# Mutating a minibinder against a fungal N-terminal domain-containing protein

The starting design is a 66-residue helical minibinder that sits against a helical surface of its target, a fungal N-terminal domain-containing protein from Mytilinidiales. All structures and binding effects described here are computed, and none has been measured.

Target sequence: MPAFGYSVGDCVASVDLLVRIIKALRDSGGSASEFQQLQIDLEFLGAVLNQLKILDLVPSGTSASQIDTATRFVQSTQGALSALLEKVGKFKDSLAKSPLRGKLPSALRKAQWALMYSNDIAKLRQKLTNNTISLNLFLETQSVGHSKAMALAFTSS

Starting design: MSKIIRRLLARFDRYIASGNLNMAEHAYKVIKREIAKAGDGEDAEENRRELERIGRELAEAKRRQQ

Predicted complex (target, then binder):
Amino acid sequence: MPAFGYSVGDCVASVDLLVRIIKALRDSGGSASEFQQLQIDLEFLGAVLNQLKILDLVPSGTSASQIDTATRFVQSTQGALSALLEKVGKFKDSLAKSPLRGKLPSALRKAQWALMYSNDIAKLRQKLTNNTISLNLFLETQSVGHSKAMALAFTSS
Amino acid sequence: MSKIIRRLLARFDRYIASGNLNMAEHAYKVIKREIAKAGDGEDAEENRRELERIGRELAEAKRRQQ
Repeated sequence: MPAFGYSVGDCVASVDLLVRIIKALRDSGGSASEFQQLQIDLEFLGAVLNQLKILDLVPSGTSASQIDTATRFVQSTQGALSALLEKVGKFKDSLAKSPLRGKLPSALRKAQWALMYSNDIAKLRQKLTNNTISLNLFLETQSVGHSKAMALAFTSS
Repeated sequence: MSKIIRRLLARFDRYIASGNLNMAEHAYKVIKREIAKAGDGEDAEENRRELERIGRELAEAKRRQQ
């Protein structure tokens, strides 16, 4: 079987990265509401990636161009998740070394806000959101193709 | 109800309308979790009603797809 453009391995690696990011966010502030939306966005992305891992492509309806496009979105996602993990990891490490180890609530909340509203984080979140939408649309095209194939089989009876 | 839950409900409704049951089910689980976090606050009855609605709609959509 020829290798596909998008990689199941890249999907698996991306899910591992997002799980690690979610854990790092939880470890960096417990149930901090500042991280709530990012965690939810990552969970939806994870749901899309998990579906891509086990996707049966519609045999006669999936073009090489569509596969190449999906592959580029998965690779872009992996890169963005790797960069996001690095930034959240550095934030987590800085909390462990900081004079703020007493975890004064107002100082911690300000640091969490500074992280979440940084330009770098905003750009990564936008890319991840766009990629989630695009990859979900690819999944929906595969679902429609399977439904059409099933319907045609039944109308031949 | 909170802004987050309202947006999640809109996502669920969109997934149901498009026939995307895998993502609709994921949205249901996330909404259920977020409503549980909200607890017995001022929005509890509205949140419970909406959770029951989307649970019912998801079950019906799954049945039609079989």

The binder presents its first two helices and the loop between them. Its Leu8, Arg11, Tyr15, Met23, His26, Ala27 and Val30 surround the target's Phe44, with some also reaching the target's Ile40, Ala47 or Val48. At one end of this patch, binder Ile4 and Glu34 meet target Gln36, and binder Arg33 pairs with target Glu43. At the other, binder Asn20 hydrogen-bonds to target Asn136 and Glu140, and binder Asn22 to target Gln51.

Each round mutates the incumbent, the best design so far, and is compared with it.

## Round 1: p.Arg33Gly

With p.Arg33Gly, in helix 2, the design is predicted to bind much worse. Binder Arg33 forms a salt bridge with target Glu43, whereas the glycine variant cannot be placed on the target with confidence. Glycine removes the positive charge and also tends to destabilize helices, so either effect could be responsible. Arg33 stays.

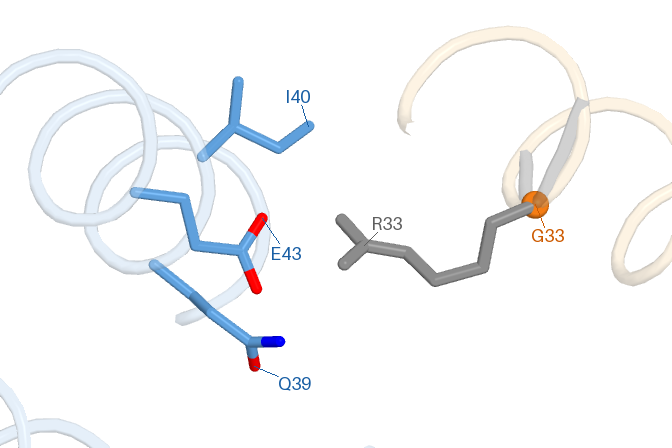
The p.Arg33Gly variant is laid onto the earlier design's pose near target Gln39, Ile40 and Glu43, with the old side chain gray, the new one orange and target residues blue. Only one of the repeated predictions is pictured each time, with dashes for its possible hydrogen bonds; some don't hold up in repeat predictions, and the text doesn't count them.

## Round 2: p.Glu34Gln

The p.Glu34Gln variant is predicted to bind worse. Binder Glu34, in helix 2, lies against target Ile40 and hydrogen-bonds to target Gln36. Glutamine keeps the packing but loses the bond. The two side chains are nearly the same size, which suggests that the charged carboxylate suits this spot better than a neutral amide. The incumbent is unchanged.

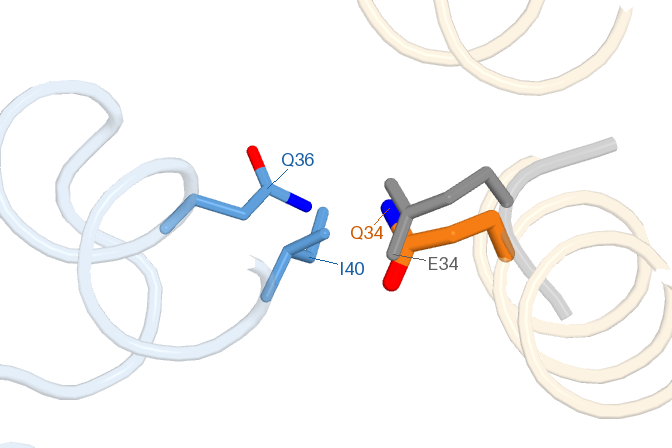
Binder p.Glu34Gln is shown with target Gln36 and Ile40.

## Round 3: p.Asn22Val

The mutation p.Asn22Val gives a design that is predicted to bind better. Near the start of helix 2, binder Asn22 both touches and hydrogen-bonds to target Gln51; valine keeps only the packing. The hydrogen bond is evidently dispensable, perhaps because an exposed amide bonds just as well to water, and a compact branched side chain may fit more snugly. This variant becomes the incumbent.

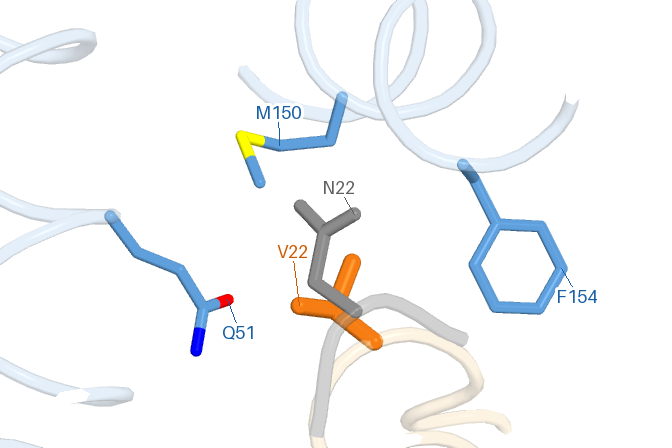
Binder p.Asn22Val is shown with target Gln51, Met150 and Phe154.

## Round 4: p.Arg14Val

Carrying p.Arg14Val in helix 1, the binder is predicted to bind far worse. Neither residue has a lasting contact with the target, although the hydrogen bond from binder Glu34 to target Gln36 disappears. The contacts do not readily explain so large a drop. Valine is a poorer helix former than arginine and might unsettle helix 1. Arg14 is retained.

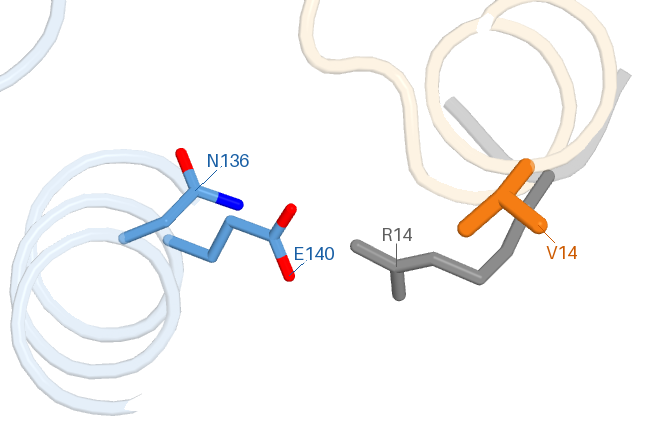
Binder p.Arg14Val is shown with target Asn136 and Glu140.

## Round 5: p.Glu25Ala

Predicted binding is essentially unchanged by p.Glu25Ala. Binder position 25 is in helix 2, but neither glutamate nor alanine engages the target consistently, so shortening the side chain and removing its charge appears to cost little. The mutation is not carried forward.

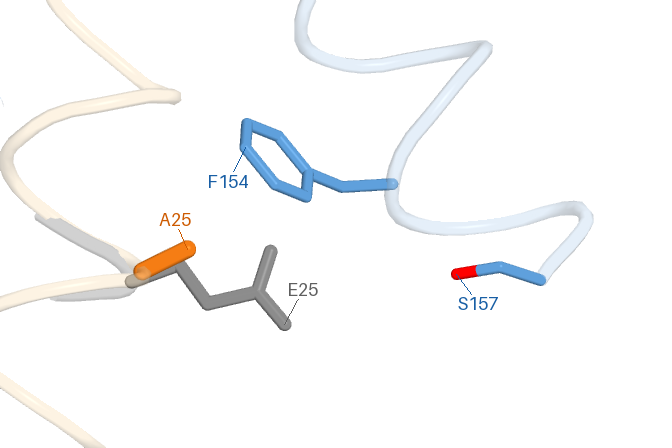
Binder p.Glu25Ala is shown with target Phe154 and Ser157.

## Round 6: p.Ala27Ser, p.Glu34Asp and p.Lys62Leu

Together, p.Ala27Ser, p.Glu34Asp and p.Lys62Leu yield a design predicted to bind much worse. No reliable bound arrangement emerges. In the incumbent, binder Ala27 rests on target Phe44, Glu34 meets target Gln36 and Ile40, and Lys62, in helix 3, has no regular target contact.

Serine brings a hydroxyl into a nonpolar patch, aspartate shortens the acid's reach, and leucine replaces a charge with a hydrophobic group. Any of these could contribute, and the round cannot separate them. All three are dropped.

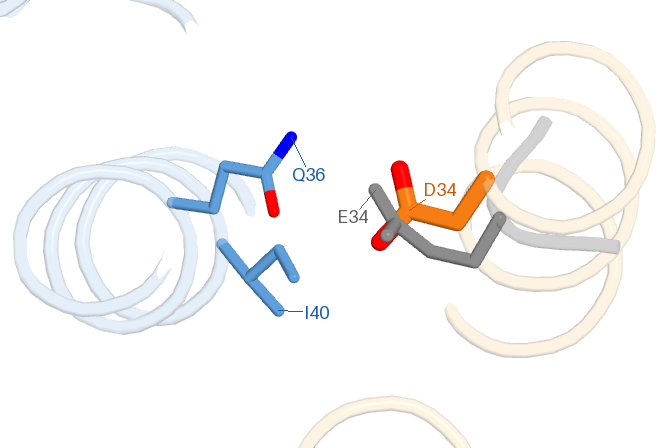
Binder p.Glu34Asp is shown with target Gln36 and Ile40.

## Round 7: p.Arg7Lys

The p.Arg7Lys design is predicted to bind about as well as the incumbent. Binder Arg7, in helix 1, hydrogen-bonds to target Gln37, while lysine keeps the charge but finds no steady partner. That bond at the rim of the interface seems to contribute little. Arg7 remains.

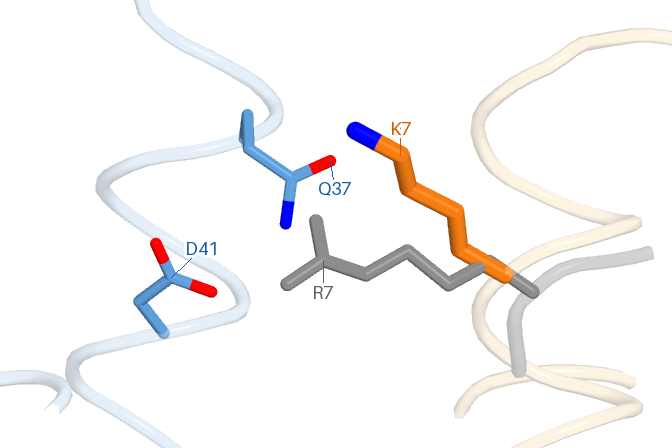
Binder p.Arg7Lys is shown with target Gln37 and Asp41.

## Round 8: p.Glu25Asp

With p.Glu25Asp, predicted binding stays about level. The shorter acid just grazes target Phe154, where binder Glu25 has no steady contact. Glutamate, alanine and aspartate all perform similarly, marking this helix 2 position as peripheral. The incumbent keeps Glu25.

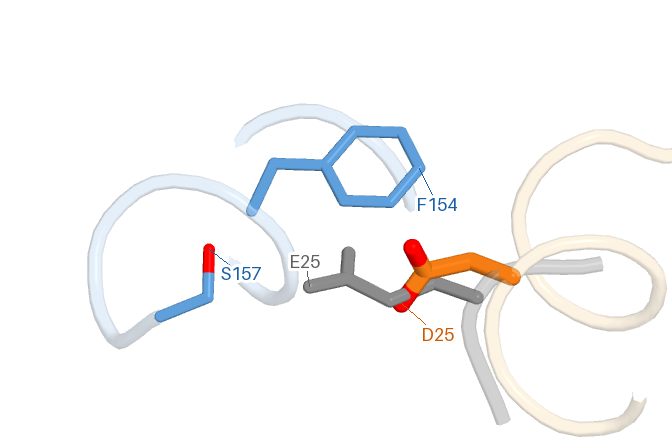
Binder p.Glu25Asp is shown with target Phe154 and Ser157.

## Round 9: p.Asp13Glu, p.Ser18Arg and p.His26Phe

The combination of p.Asp13Glu, p.Ser18Arg and p.His26Phe is predicted to bind better. Binder position 13, in helix 1, stays out of steady contact with the target. At the end of that helix, Arg18 makes a salt bridge to target Glu140 in place of serine's hydrogen bond. In helix 2, Phe26 packs against target Glu43, Phe44 and Ala47 as histidine did, but gives up the hydrogen bond to the Glu43 backbone. Binder Arg7 also gains a salt bridge with target Asp41.

A nonpolar ring plausibly suits the patch, arginine complements an acid, and glutamate favors helices more than aspartate does. No single mutation can take the credit, and all three enter the new incumbent.

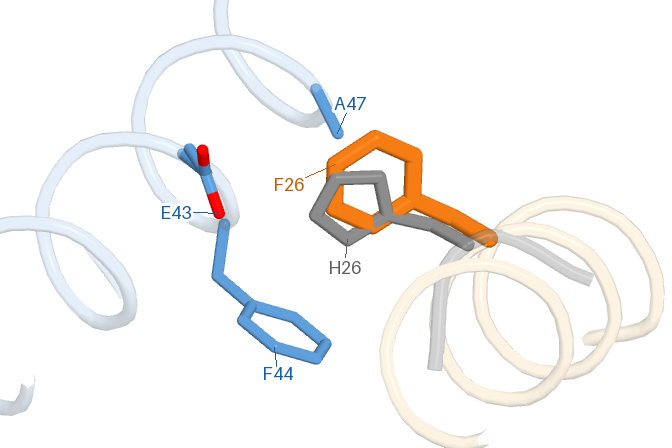
Binder p.His26Phe is shown with target Glu43, Phe44 and Ala47.

## Round 10: p.Ile4Met, p.Leu8Ala and p.Tyr15Ile

When p.Ile4Met, p.Leu8Ala and p.Tyr15Ile are made together, the design is predicted to bind far worse. Its position on the target becomes uncertain. All three sites line helix 1: in the incumbent, binder Ile4 touches target Gln36, Leu8 covers target Ile40 and Phe44, and Tyr15 also leans on Phe44. Shrinking the leucine and removing the aromatic ring probably strips packing from the central patch, though the individual effects are unresolved. None is kept.

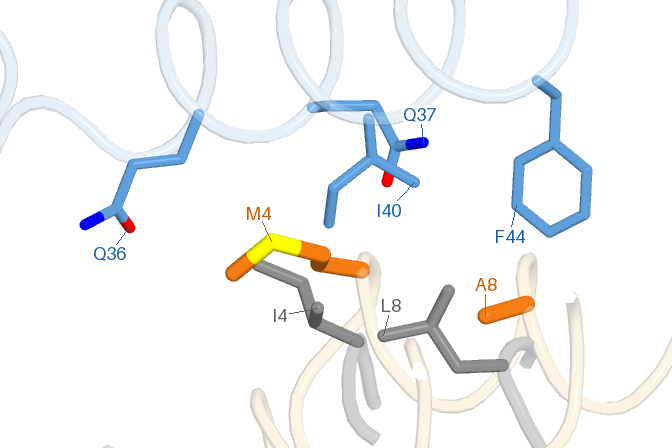
Binder p.Ile4Met and p.Leu8Ala are shown with target Gln36, Gln37, Ile40 and Phe44.

## Round 11: p.Arg18Ala

The mutation p.Arg18Ala makes no appreciable difference to predicted binding. The salt bridge from binder Arg18 to target Glu140 is gone, and alanine only brushes that residue. This suggests that the gain in round 9 does not depend on the bridge, though it leaves the roles of Glu13 and Phe26 unseparated. Arg18 stays in the incumbent.

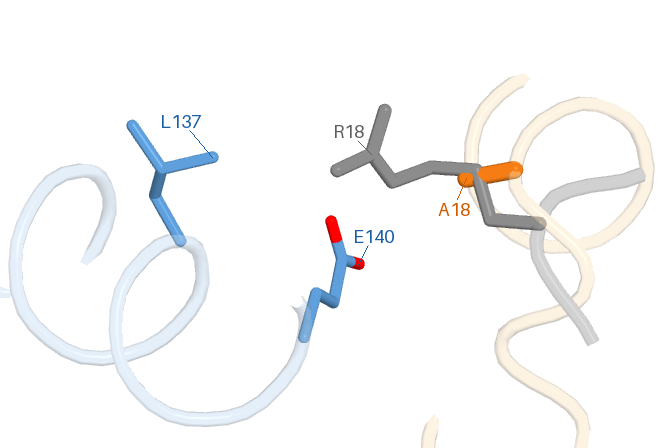
Binder p.Arg18Ala is shown with target Leu137 and Glu140.

## Round 12: p.Val22Thr

The p.Val22Thr variant is predicted to bind much like the incumbent. Threonine packs against target Gln51 as valine does, while the salt bridge between binder Arg7 and target Asp41 lapses. Threonine is polar but shares valine's branched shape, so shape may matter more than strict hydrophobicity in the earlier advantage over asparagine. Val22 is retained.

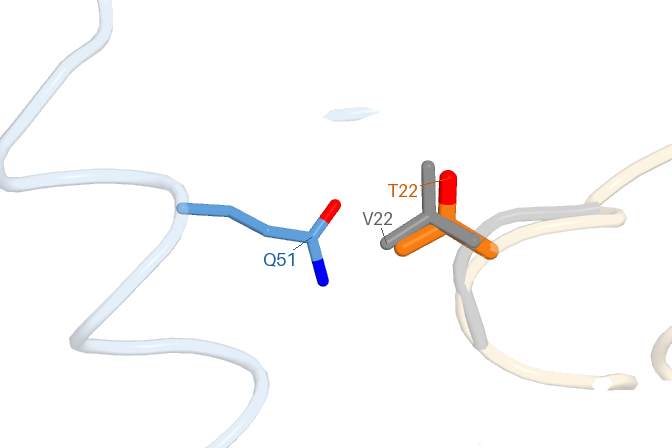
Binder p.Val22Thr is shown with target Gln51.

## Round 13: p.Val30Gln

After p.Val30Gln, predicted binding is again about the same. Binder Val30, in helix 2, touches target Ile40 and Phe44, while glutamine touches only Phe44. Binder Glu34 also loses its packing on Ile40, and Arg7 its bridge to target Asp41. The contacts do not show why these losses are tolerated; glutamine's methylene groups and stronger helical preference may compensate. The incumbent keeps Val30.

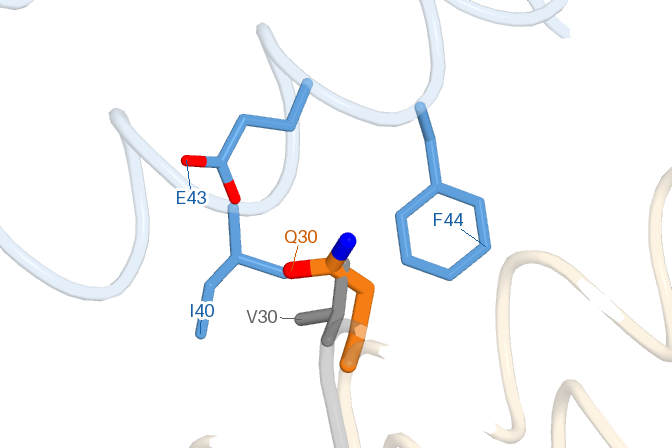
Binder p.Val30Gln is shown with target Ile40, Glu43 and Phe44.

## Round 14: p.Phe26Lys

With p.Phe26Lys, the design is predicted to bind much worse. Lysine reaches the same target residues as binder Phe26, namely Glu43, Phe44 and Ala47, and forms no salt bridge with the glutamate. The difference presumably lies in the quality of the packing. Histidine and phenylalanine each offer a flat ring, whereas lysine brings a flexible chain and a charge that is costly to shield from water. Phe26 stays.

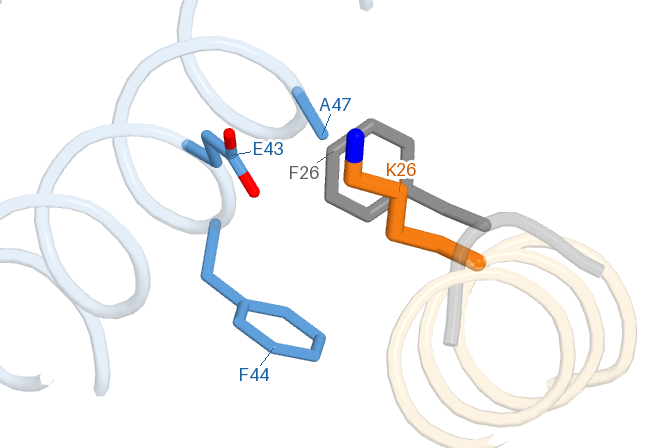
Binder p.Phe26Lys is shown with target Glu43, Phe44 and Ala47.

## Round 15: p.Arg11Asn

Little changes in predicted binding with p.Arg11Asn. In the incumbent, binder Arg11 extends from helix 1 to form a salt bridge with target Asp41 and lie against target Phe44. The shorter asparagine sustains neither contact. Both appear expendable, possibly because several other binder residues still enclose Phe44. The mutation is not adopted.

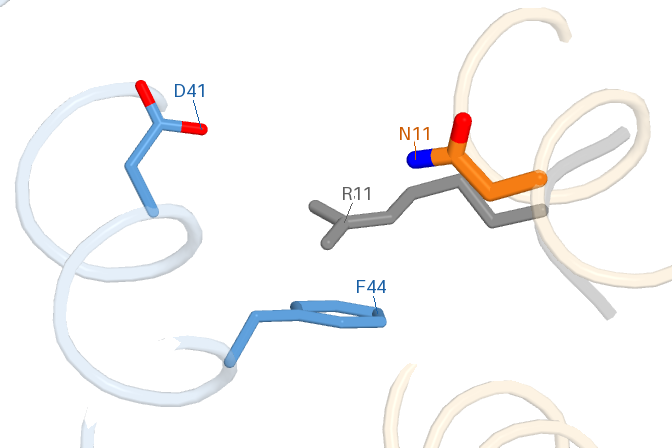
Binder p.Arg11Asn is shown with target Asp41 and Phe44.

## Round 16: p.Asn20Asp

The loop mutation p.Asn20Asp produces a design predicted to bind far worse. Binder Asn20 hydrogen-bonds to target Asn136 and Glu140 and packs against the latter, but the aspartate variant has no dependable bound structure. Although similar in size, aspartate lacks the amide's hydrogen-bond donor and would put a negative charge beside Glu140. Lost bonding and repulsion are the likely causes. Asn20 is retained.

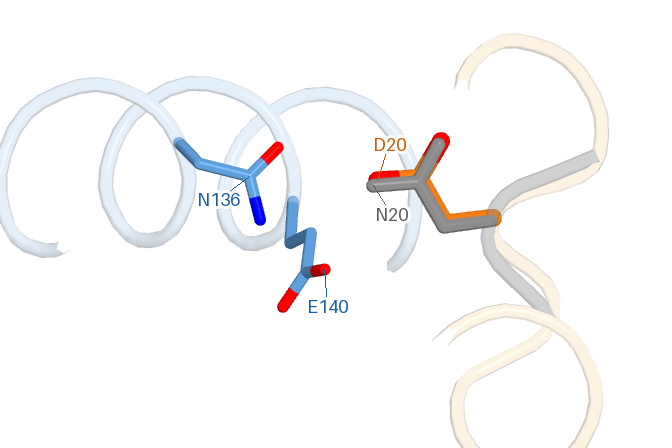
The p.Asn20Asp variant is laid onto the earlier design's pose near target Asn136 and Glu140.

## The final design

The best design overall is the incumbent from round 9, carrying p.Asp13Glu, p.Ser18Arg, p.Asn22Val and p.His26Phe. It is predicted to bind far better than the starting design, and its interface is modelled with confidence.

Final design: MSKIIRRLLARFERYIARGNLVMAEFAYKVIKREIAKAGDGEDAEENRRELERIGRELAEAKRRQQ

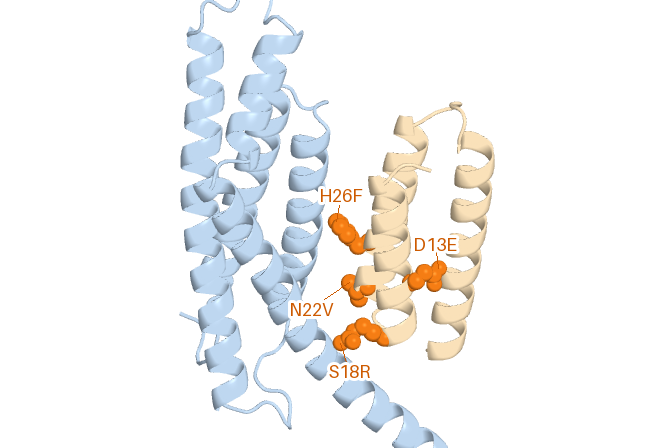
The whole final complex shows the target in pale blue and the binder in pale orange, with side chains that differ from the start as orange spheres.

## What this target wants from a binder

The predictions favor nonpolar packing around target Phe44 and its neighbors Ile40, Ala47 and Val48. Binder Leu8, Tyr15, Met23, Phe26 and Ala27 supply much of it. The clearest preference is at position 26, for an aromatic ring over lysine. Leu8, Tyr15 and Ala27 are tested only in groups, and Met23 not at all, so the case for keeping them is less direct. Against target Gln51, a small branched residue at position 22, valine or threonine, is favored.

Among polar positions, the predictions favor a neutral amide at binder position 20, facing target Asn136 and Glu140, and arginine at 33, opposite target Glu43. Glutamate is preferred to glutamine at 34, although the final design keeps only its packing on target Ile40 and lacks the bond to Gln36. Arg14 is worth preserving even without a steady target contact.

Binder positions 7, 11, 18, 25 and 30 each tolerate the substitutions tried, so the salt bridges to target Asp41 and Glu140 appear individually optional. The changes to avoid, by these predictions, are an acid at 20, lysine at 26, glycine at 33, valine at 14, and combined changes that thin the helix 1 packing over target Phe44.